# Mutational analysis of a minibinder against a *Sparus aurata* V-set domain

The target is an immunoglobulin V-set domain-containing protein from *Sparus aurata*.

Target sequence: LTALIHELFLPLGVGCEELSPDKNEESSLEDSTVTLSYTYSKQADSNDHFFWYQQYPGKPPEFLLYISGLNVTRPAESLKSDTKFSTKLSEEKRGVILQISSAAVTDSVVYYCAVSDFNSHDTENQIR

Starting minibinder sequence: PSREELERLMRRVRRLIEEVDLPEELREEARRQFPIAEGMSVDAAMRKLQKILRVIEIFESEQ

Backbone model:
Amino acid sequence: LTALIHELFLPLGVGCEELSPDKNEESSLEDSTVTLSYTYSKQADSNDHFFWYQQYPGKPPEFLLYISGLNVTRPAESLKSDTKFSTKLSEEKRGVILQISSAAVTDSVVYYCAVSDFNSHDTENQIR
Amino acid sequence: PSREELERLMRRVRRLIEEVDLPEELREEARRQFPIAEGMSVDAAMRKLQKILRVIEIFESEQ
């Protein structure tokens, strides 16, 4: 008996100068937990607001989860009771992490993280 | 963006900061950030308020 184990690939979207993906793509086995991450150019504080998006081919990005620099989190309304996605800040608040449980073929789409800094006066958030 | 659009956005954001069920730390931050600094252009003021509004809206649809 040979069990076919499919490796899934989850691309991370291009970031901005302040927030970059740690890898351009993550790989995972089906049914495992996948960890995606971005690195922030500074230590996140109360003025920093992060947004995770998922984008299926040919469709606009869809909001998944919010997390602030104070670790306040909020899922999109459609995911309110869903435990598939979770987010957290890394140690010292320099990274933003998305965890995807029970990875499935339908999860092999693009993910990216955007940042909004209330103190910034330039156009730093270019992800719609 | 016009000055009229800015004034409408200001009224909306001011109202929502107080009416939406926000975590207290976020409400306090939004209150602190809401005032528009002297000399800020209409474009810059609009962008800042839209950043604040985007966060508030995540909590506005809580059911």
């Amino acid at each position: 008996l040979t069990a076919l184990i499919h490796e899934l690939f989850l691309p991370l979207g291009v970031g901005c100068e302040e927030l970059s993906p740690d890898k351009n793509e993550e790989s995972s086995l089906e049914d495992s937990t996948v960890t995606l991450s971005y690195t922030y150019s500074k230590q996140a504080d109360s003025n920093d607001h992060f947004f995770w998006y998922q984008q299926y081919p040919g469709k606009p990005p869809e909001f998944l989860l919010y997390i602030s620099g104070l670790n306040v989190t909020r899922p999109a309304e459609s995911l309110k009771s869903d435990t598939k996605f979770s987010t957290k800040l890394s140690e010292e608040k320099r990274g933003v992490i998305l965890q995807i449980s029970s990875a499935a073929v339908t999860d092999s789409v693009v993910y990216y993280c955007a940042v909004s800094d209330f103190n910034s006066h330039d156009t730093e958030n270019q992800i719609r | 963006p016009s000055r009229e659009e800015l004034e409408r956005l200001m009224r909306r954001v001011r109202r929502l900061i107080e009416e939406v069920d926000l975590p207290e730390e976020l409400r306090e931050e939004a209150r602190r950030q809401f005032p528009i600094a002297e000399g800020m252009s209409v474009d810059a003021a609009m962008r800042k308020l839209q950043k604040i509004l985007r966060v508030i809206e995540i909590f506005e649809s809580e059911q």

All structures and binding effects described here come from computation rather than measurement.

## Helix 3 and the binder's loops

The first mutant carries F59L in helix 3 of the binder, where the phenylalanine packs against target Y66 and R74. It is a poorer predicted binder than its parent, the best design so far and here the starting sequence. Leucine keeps Y66 and reaches target F63 but gives up R74. The pose shifts: binder D21 forms a salt bridge with R74, while binder R54 leaves target F51 and Y53. A flat ring probably suits the neighbouring tyrosine and arginine better than a branched chain does.

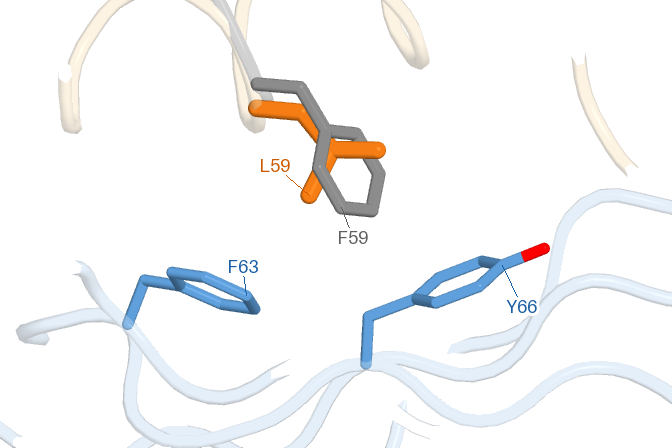
F59L beside target F63 and Y66, with the parent laid onto the mutant's pose, the old side chain in gray, the new one in orange and target residues in blue. These views use one predicted model apiece and draw its polar contacts as dashes; some don't hold up in repeat predictions, and the text doesn't count them.

Also in helix 3, K51N replaces a lysine that packs on target F118 and hydrogen bonds to the backbone of target D117 and S120. The mutation is expected to hurt. Asparagine only grazes this loop, and a new contact between binder L26 and F118 does not compensate. Lysine's length seems to matter, since it can lay its hydrocarbon stem on the ring and still bring its amino group to the backbone.

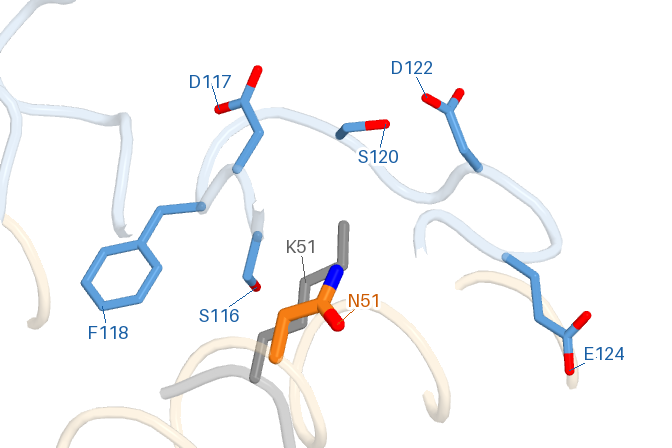
K51N with target S116, D117, F118, S120, D122 and E124.

One helical turn earlier, binder R47 rests against target T123. Mutating it to methionine, R47M, produces no predicted change to speak of, and the parent is retained. Methionine merely brushes target H121, and binder E29 picks up target S46. The arginine contact appears dispensable.

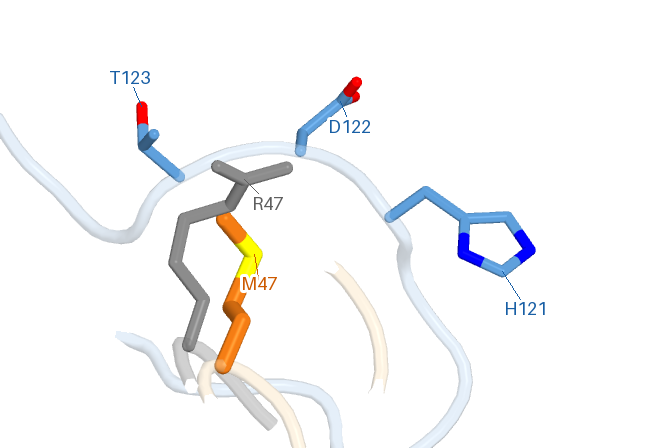
R47M near target H121, D122 and T123.

S61N lies in the binder loop after helix 3, where serine makes only glancing contact with target E77. The mutant is about level with the parent by the score and is not adopted. Asparagine is just as loosely engaged with E77, so the exchange of small polar side chains alters little.

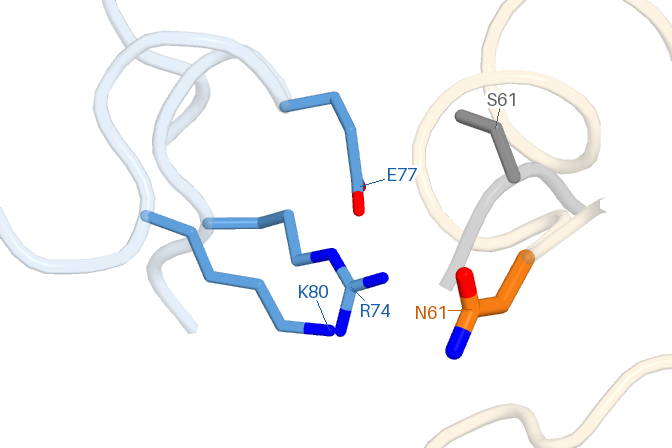
S61N with target R74, E77 and K80.

Binder P23, in the loop leading into helix 2, lies at the margin of contact with target V72. The P23W mutant is a far poorer predicted binder. No reliable pose emerges, so contacts cannot explain the loss. The indole may be too large for the site, or the loop may depend on proline's rigidity.

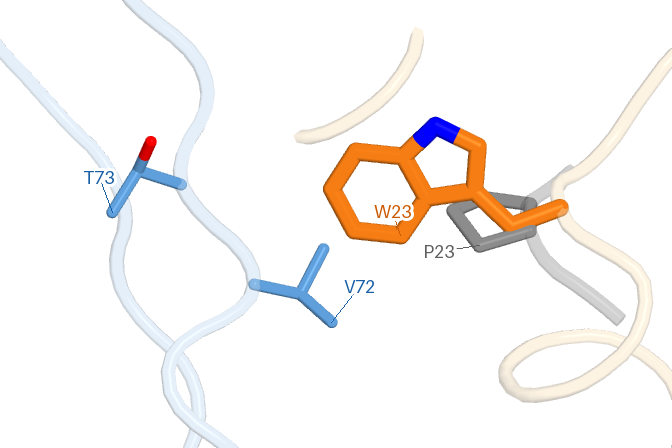
P23W laid onto the parent's pose, near target V72 and T73.

Near the binder's C terminus, E62 packs against target R74 and forms a salt bridge with it. Substituting tryptophan, E62W, brings a large predicted loss. The new ring scarcely meets target F63 and E77, and the binder slips much as it did with F59L, with its D21 taking over R74 and its R54 leaving target F51 and Y53. Loss of the charge pair and the added bulk could both contribute.

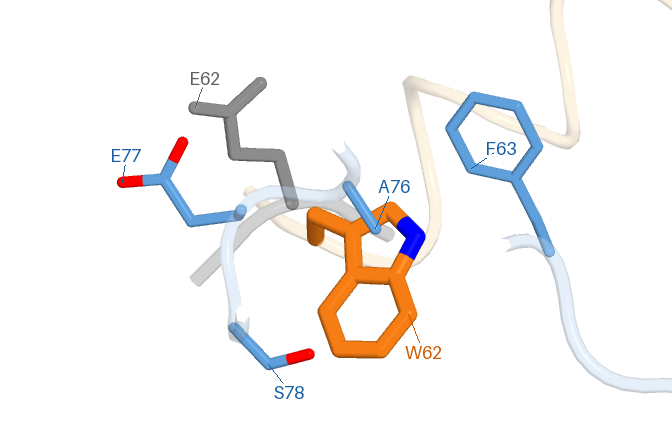
E62W with target F63, A76, E77 and S78, the parent laid onto the mutant's pose.

F59K puts a charged side chain in place of the binder ring that lies on target Y66 and R74. By the score, this mutant is far inferior. It docks in a different pose, where the lysine pairs with target E26 and hydrogen bonds to the backbone of target S27, but sits near the like charge of target K23. The original site probably disfavours lysine, which removes aromatic packing and would bring a positive charge up to R74.

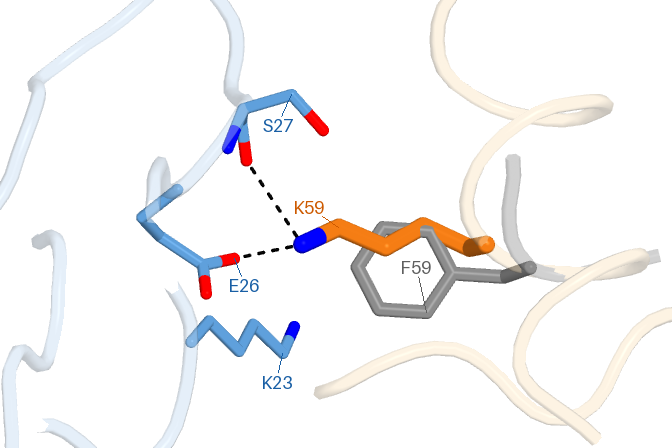
F59K with target K23, E26 and S27, the parent laid onto the mutant's pose.

## Helix 2 and its neighbours in helix 3

Binder G39, in helix 2, has no persistent contact with the target. The G39R mutant is a better predicted binder and becomes the parent. Arginine makes no lasting contact either, but binder E25 now packs on target L70, and binder K48 hydrogen bonds to the backbone of target F118. The effect is presumably indirect: replacing a flexible glycine may steady the helix and help position other side chains.

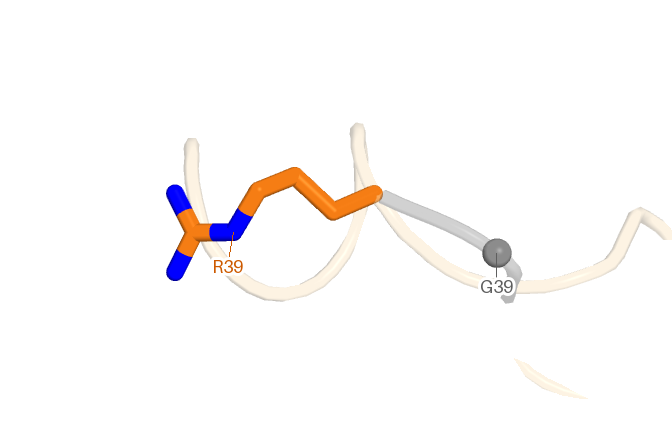
G39R, with the parent laid onto the mutant's pose and no target residue near enough to draw.

The next mutant combines E29I and F59M. In the parent, E29 of helix 2 packs on target N47 and F118 and hydrogen bonds to target H49, while F59 lies on target Y66 and R74. The pair gives a predicted loss. Isoleucine retains only F118, and although methionine keeps both of phenylalanine's partners, the pose shifts. Binder D21 again pairs with R74, and binder Q33 loses its hydrogen bond to target N119. The earlier results at position 59 make F59M a suspect, but neither mutation is tested alone.

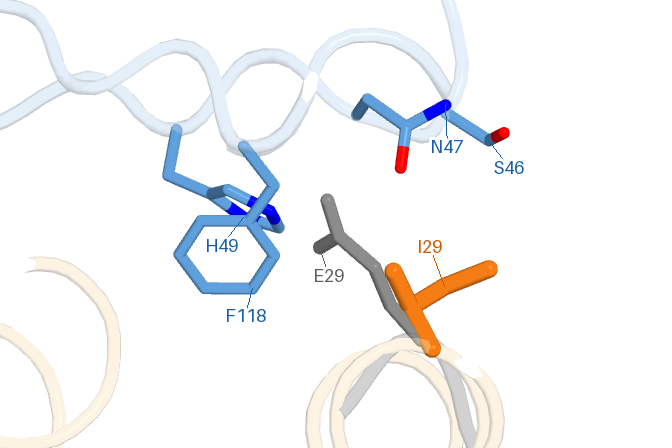
E29I with target S46, N47, H49 and F118, the parent laid onto the double mutant's pose.

V55D and F59A together alter helix 3, where the valine sits against target H49, Y66 and F118 and the phenylalanine against target Y66 and R74. This combination is expected to hurt severely. The complex has no dependable pose. Burying a carboxylate among rings and trimming a ring to a methyl group are both plausible causes, and their shares cannot be separated.

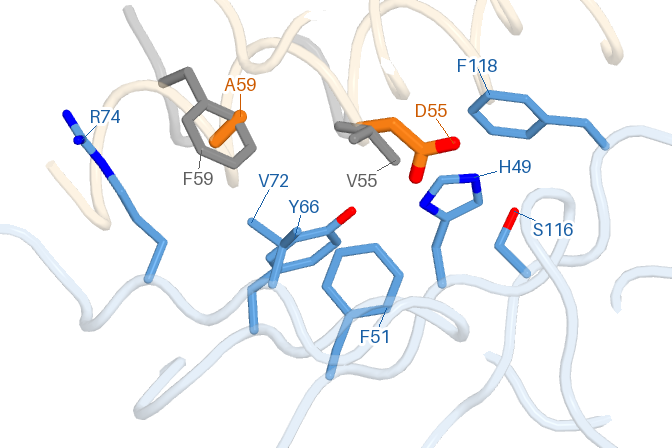
V55D and F59A laid onto the parent's pose, with target H49, F51, Y66, V72, R74, S116 and F118.

E29R reverses the charge of the binder residue that meets target N47, H49 and F118. The predicted loss is large. With no trustworthy pose, the reason remains uncertain, though a long, positively charged side chain may fit badly beside H49 and F118.

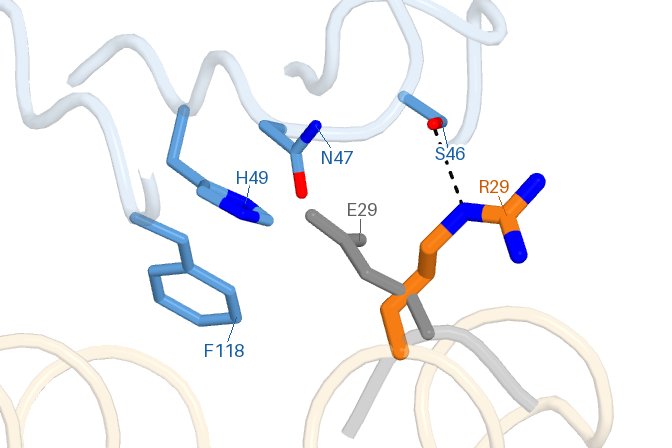
E29R with target S46, N47, H49 and F118.

L26M and V55I are introduced together. Binder L26, in helix 2, only skims target H49 and F118, whereas binder V55 packs on both and on target Y66. The mutant is inferior to the parent by the score. Methionine spreads across target H49, F51, Y66 and F118, while isoleucine moves to target F51, S116 and F118. In the shifted pose, binder I58 loses Y66, binder R54 loses target F51 and Y53, and the D21 salt bridge to target R74 returns. The two substitutions may crowd one patch and displace helix 3, though either could be responsible.

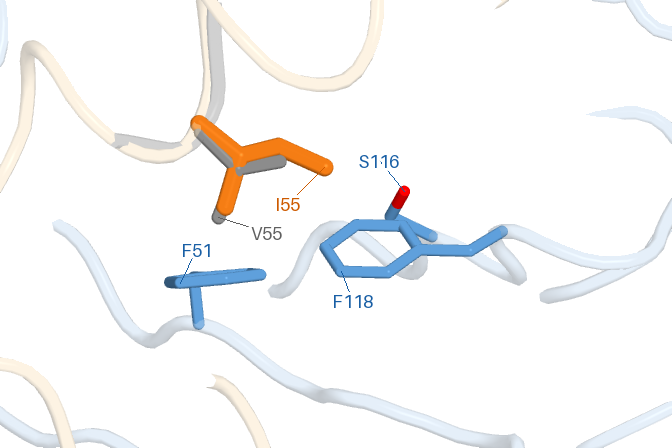
V55I with target F51, S116 and F118, the parent laid onto the double mutant's pose.

With E29V, a small branched residue replaces the binder glutamate that contacts target N47, H49 and F118. The mutation is expected to help and is carried forward alongside G39R. Valine packs on target S46 and F118, and binder E25 gains target V72. The hydrogen bond to H49 is evidently not essential, and a compact nonpolar group may suit the edge of F118 better than either charged residue. Isoleucine might also fit, since its only test included F59M.

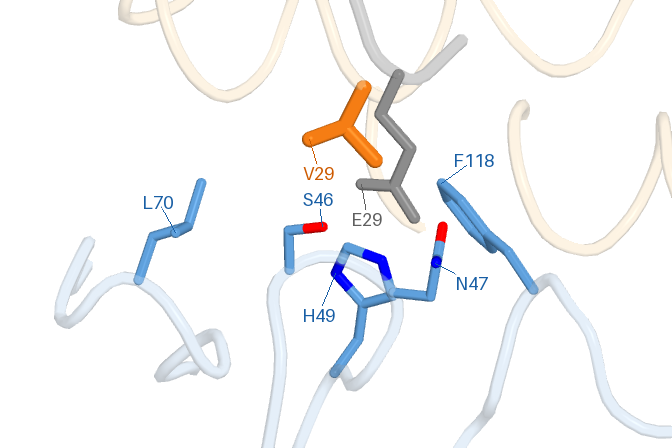
E29V with target S46, N47, H49, L70 and F118.

## The end of helix 3 and nearby loops

In this parent, binder F59 packs on target V72 as well as Y66 and R74. Changing it to isoleucine, F59I, yields a much poorer predicted binder. Y66 and R74 remain in contact, but V72 does not, and the pose shifts. Binder V55 leaves target H49 and Y66, binder K51 stops packing on target F118, and binder D21 pairs with R74. As with leucine, hydrophobicity alone seems insufficient, suggesting that the ring's shape helps seat the whole helix.

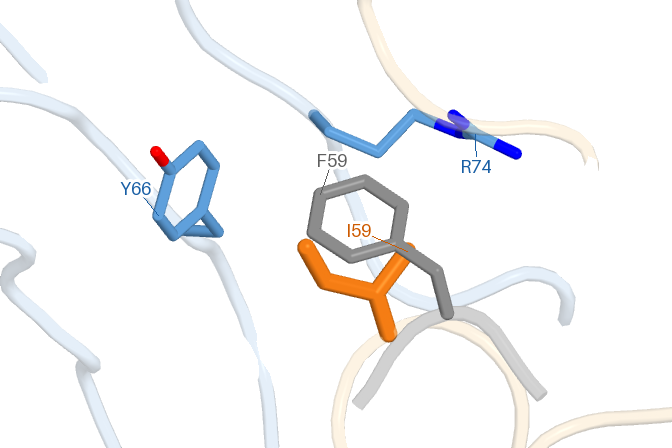
F59I with target Y66 and R74, the parent laid onto the mutant's pose.

Binder S61 now packs against target E77 and hydrogen bonds to it. S61E proves essentially neutral by the score, so serine stays. The glutamate has no consistent contact and may simply turn away from the like charge of E77. The serine's hydrogen bond appears to be worth little.

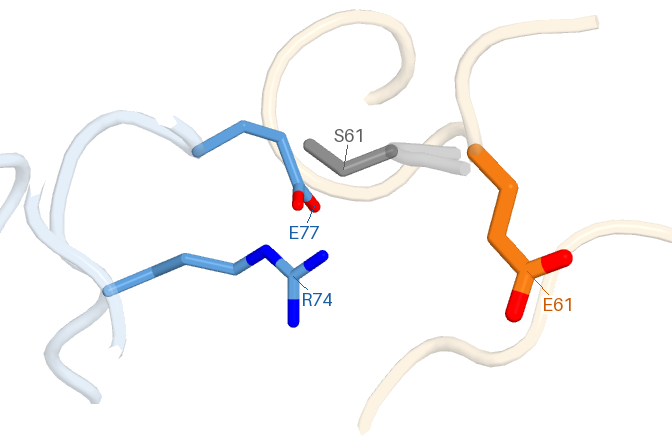
S61E near target R74 and E77.

Another mutant pairs S41D with I58V. Binder S41 is a loop residue with no regular target contact, while I58 in helix 3 packs on target F51, F63, Y66 and R74 and hydrogen bonds to R74 through its backbone. The result is a predicted gain, and both mutations enter the parent. Valine preserves all of those interactions, aspartate stays clear of the target, and binder S61 loses its hydrogen bond to target E77. The contacts do not account for the gain. Valine might fit more comfortably, or aspartate might stabilise the start of helix 3, but neither can be credited separately.

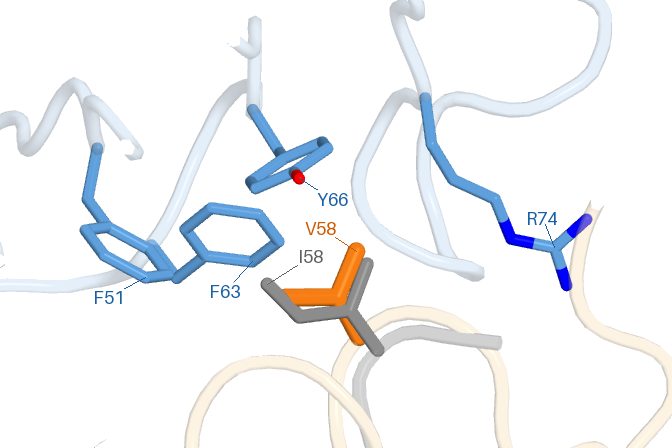
I58V with target F51, F63, Y66 and R74.

V58Y then places a large aromatic residue at the binder position enclosed by target F51, F63, Y66 and R74. The mutant is far inferior by the score. Tyrosine keeps only F51 of these partners, reaching instead to target Y53 and I127 and hydrogen bonding to Y53. The pose shifts, pulling binder L26 off target Y66 and V72 and pairing binder D21 with R74. A pocket that accepts valine and isoleucine probably lacks room for the ring.

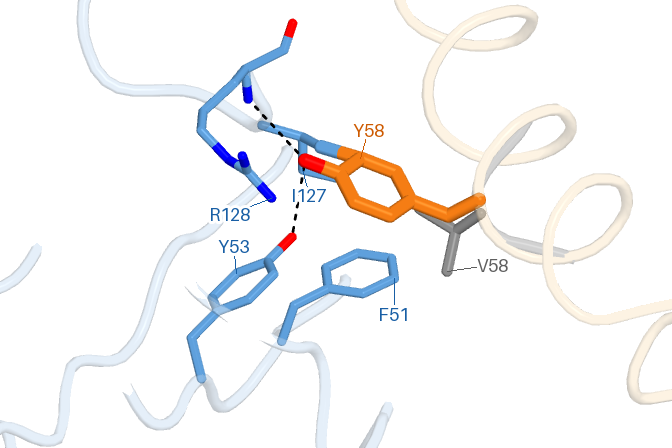
V58Y with target F51, Y53, I127 and R128, the parent laid onto the mutant's pose.

S61Q lengthens a binder side chain that is once more only just in reach of target E77. It is expected neither to help nor to hurt appreciably, and the parent stands. Glutamine makes faint contact with target R74, E77 and K80. Like asparagine and glutamate, it seems to be tolerated because this position is peripheral.

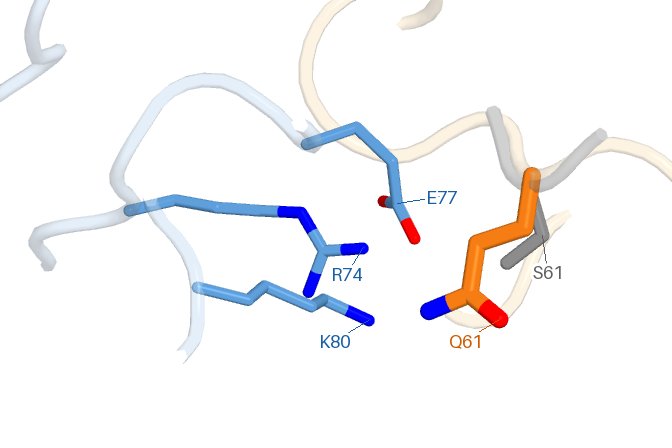
S61Q with target R74, E77 and K80.

## The interface as a whole

The best design carries E29V, G39R, S41D and I58V. It is a far better predicted binder than the starting design, and its interface is modelled with confidence.

Final sequence: PSREELERLMRRVRRLIEEVDLPEELREVARRQFPIAERMDVDAAMRKLQKILRVIEVFESEQ

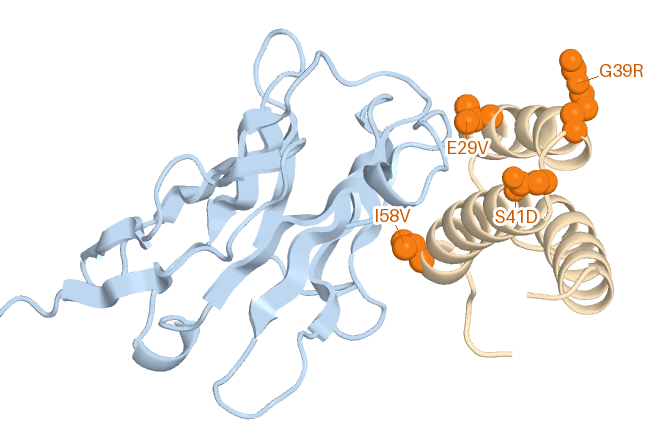
The final complex, with the target in pale blue, the binder in pale orange and the side chains that differ from the start as orange spheres.

The predictions favour a binder that covers two adjoining regions of this target. On the strands bearing target H49, F51, F63, Y66, V72 and R74, they favour compact aliphatic residues at binder positions 55 and 58, valine at both in the best design, and phenylalanine at 59. Binder R54 borders this patch, packing on F51 and hydrogen bonding to target Y53, while binder P23, E25 and L26 gather around V72. At the target's F118 loop, binder V29, Q33, K51, I52 and V55 surround the ring. Here a small nonpolar residue is preferred at 29 and a long lysine at 51, with both K48 and K51 bonding to the loop's backbone.

Away from these regions, binder position 47 tolerates methionine and 61 accepts various polar residues. Arginine is favoured over glycine at 39 despite lying outside the interface, and aspartate at 41 is supported only in combination with V58.

The predictions argue against bulky aromatics at binder positions 23, 58 and 62, arginine at 29, shortening K51 and replacing the ring at 59. Aspartate at 55 is also suspect, though it is never tested alone. New contacts deserve caution when they come with a displaced helix 3: the salt bridge between binder D21 and target R74 looks attractive, yet every mutant that gains it is a poorer predicted binder than its parent.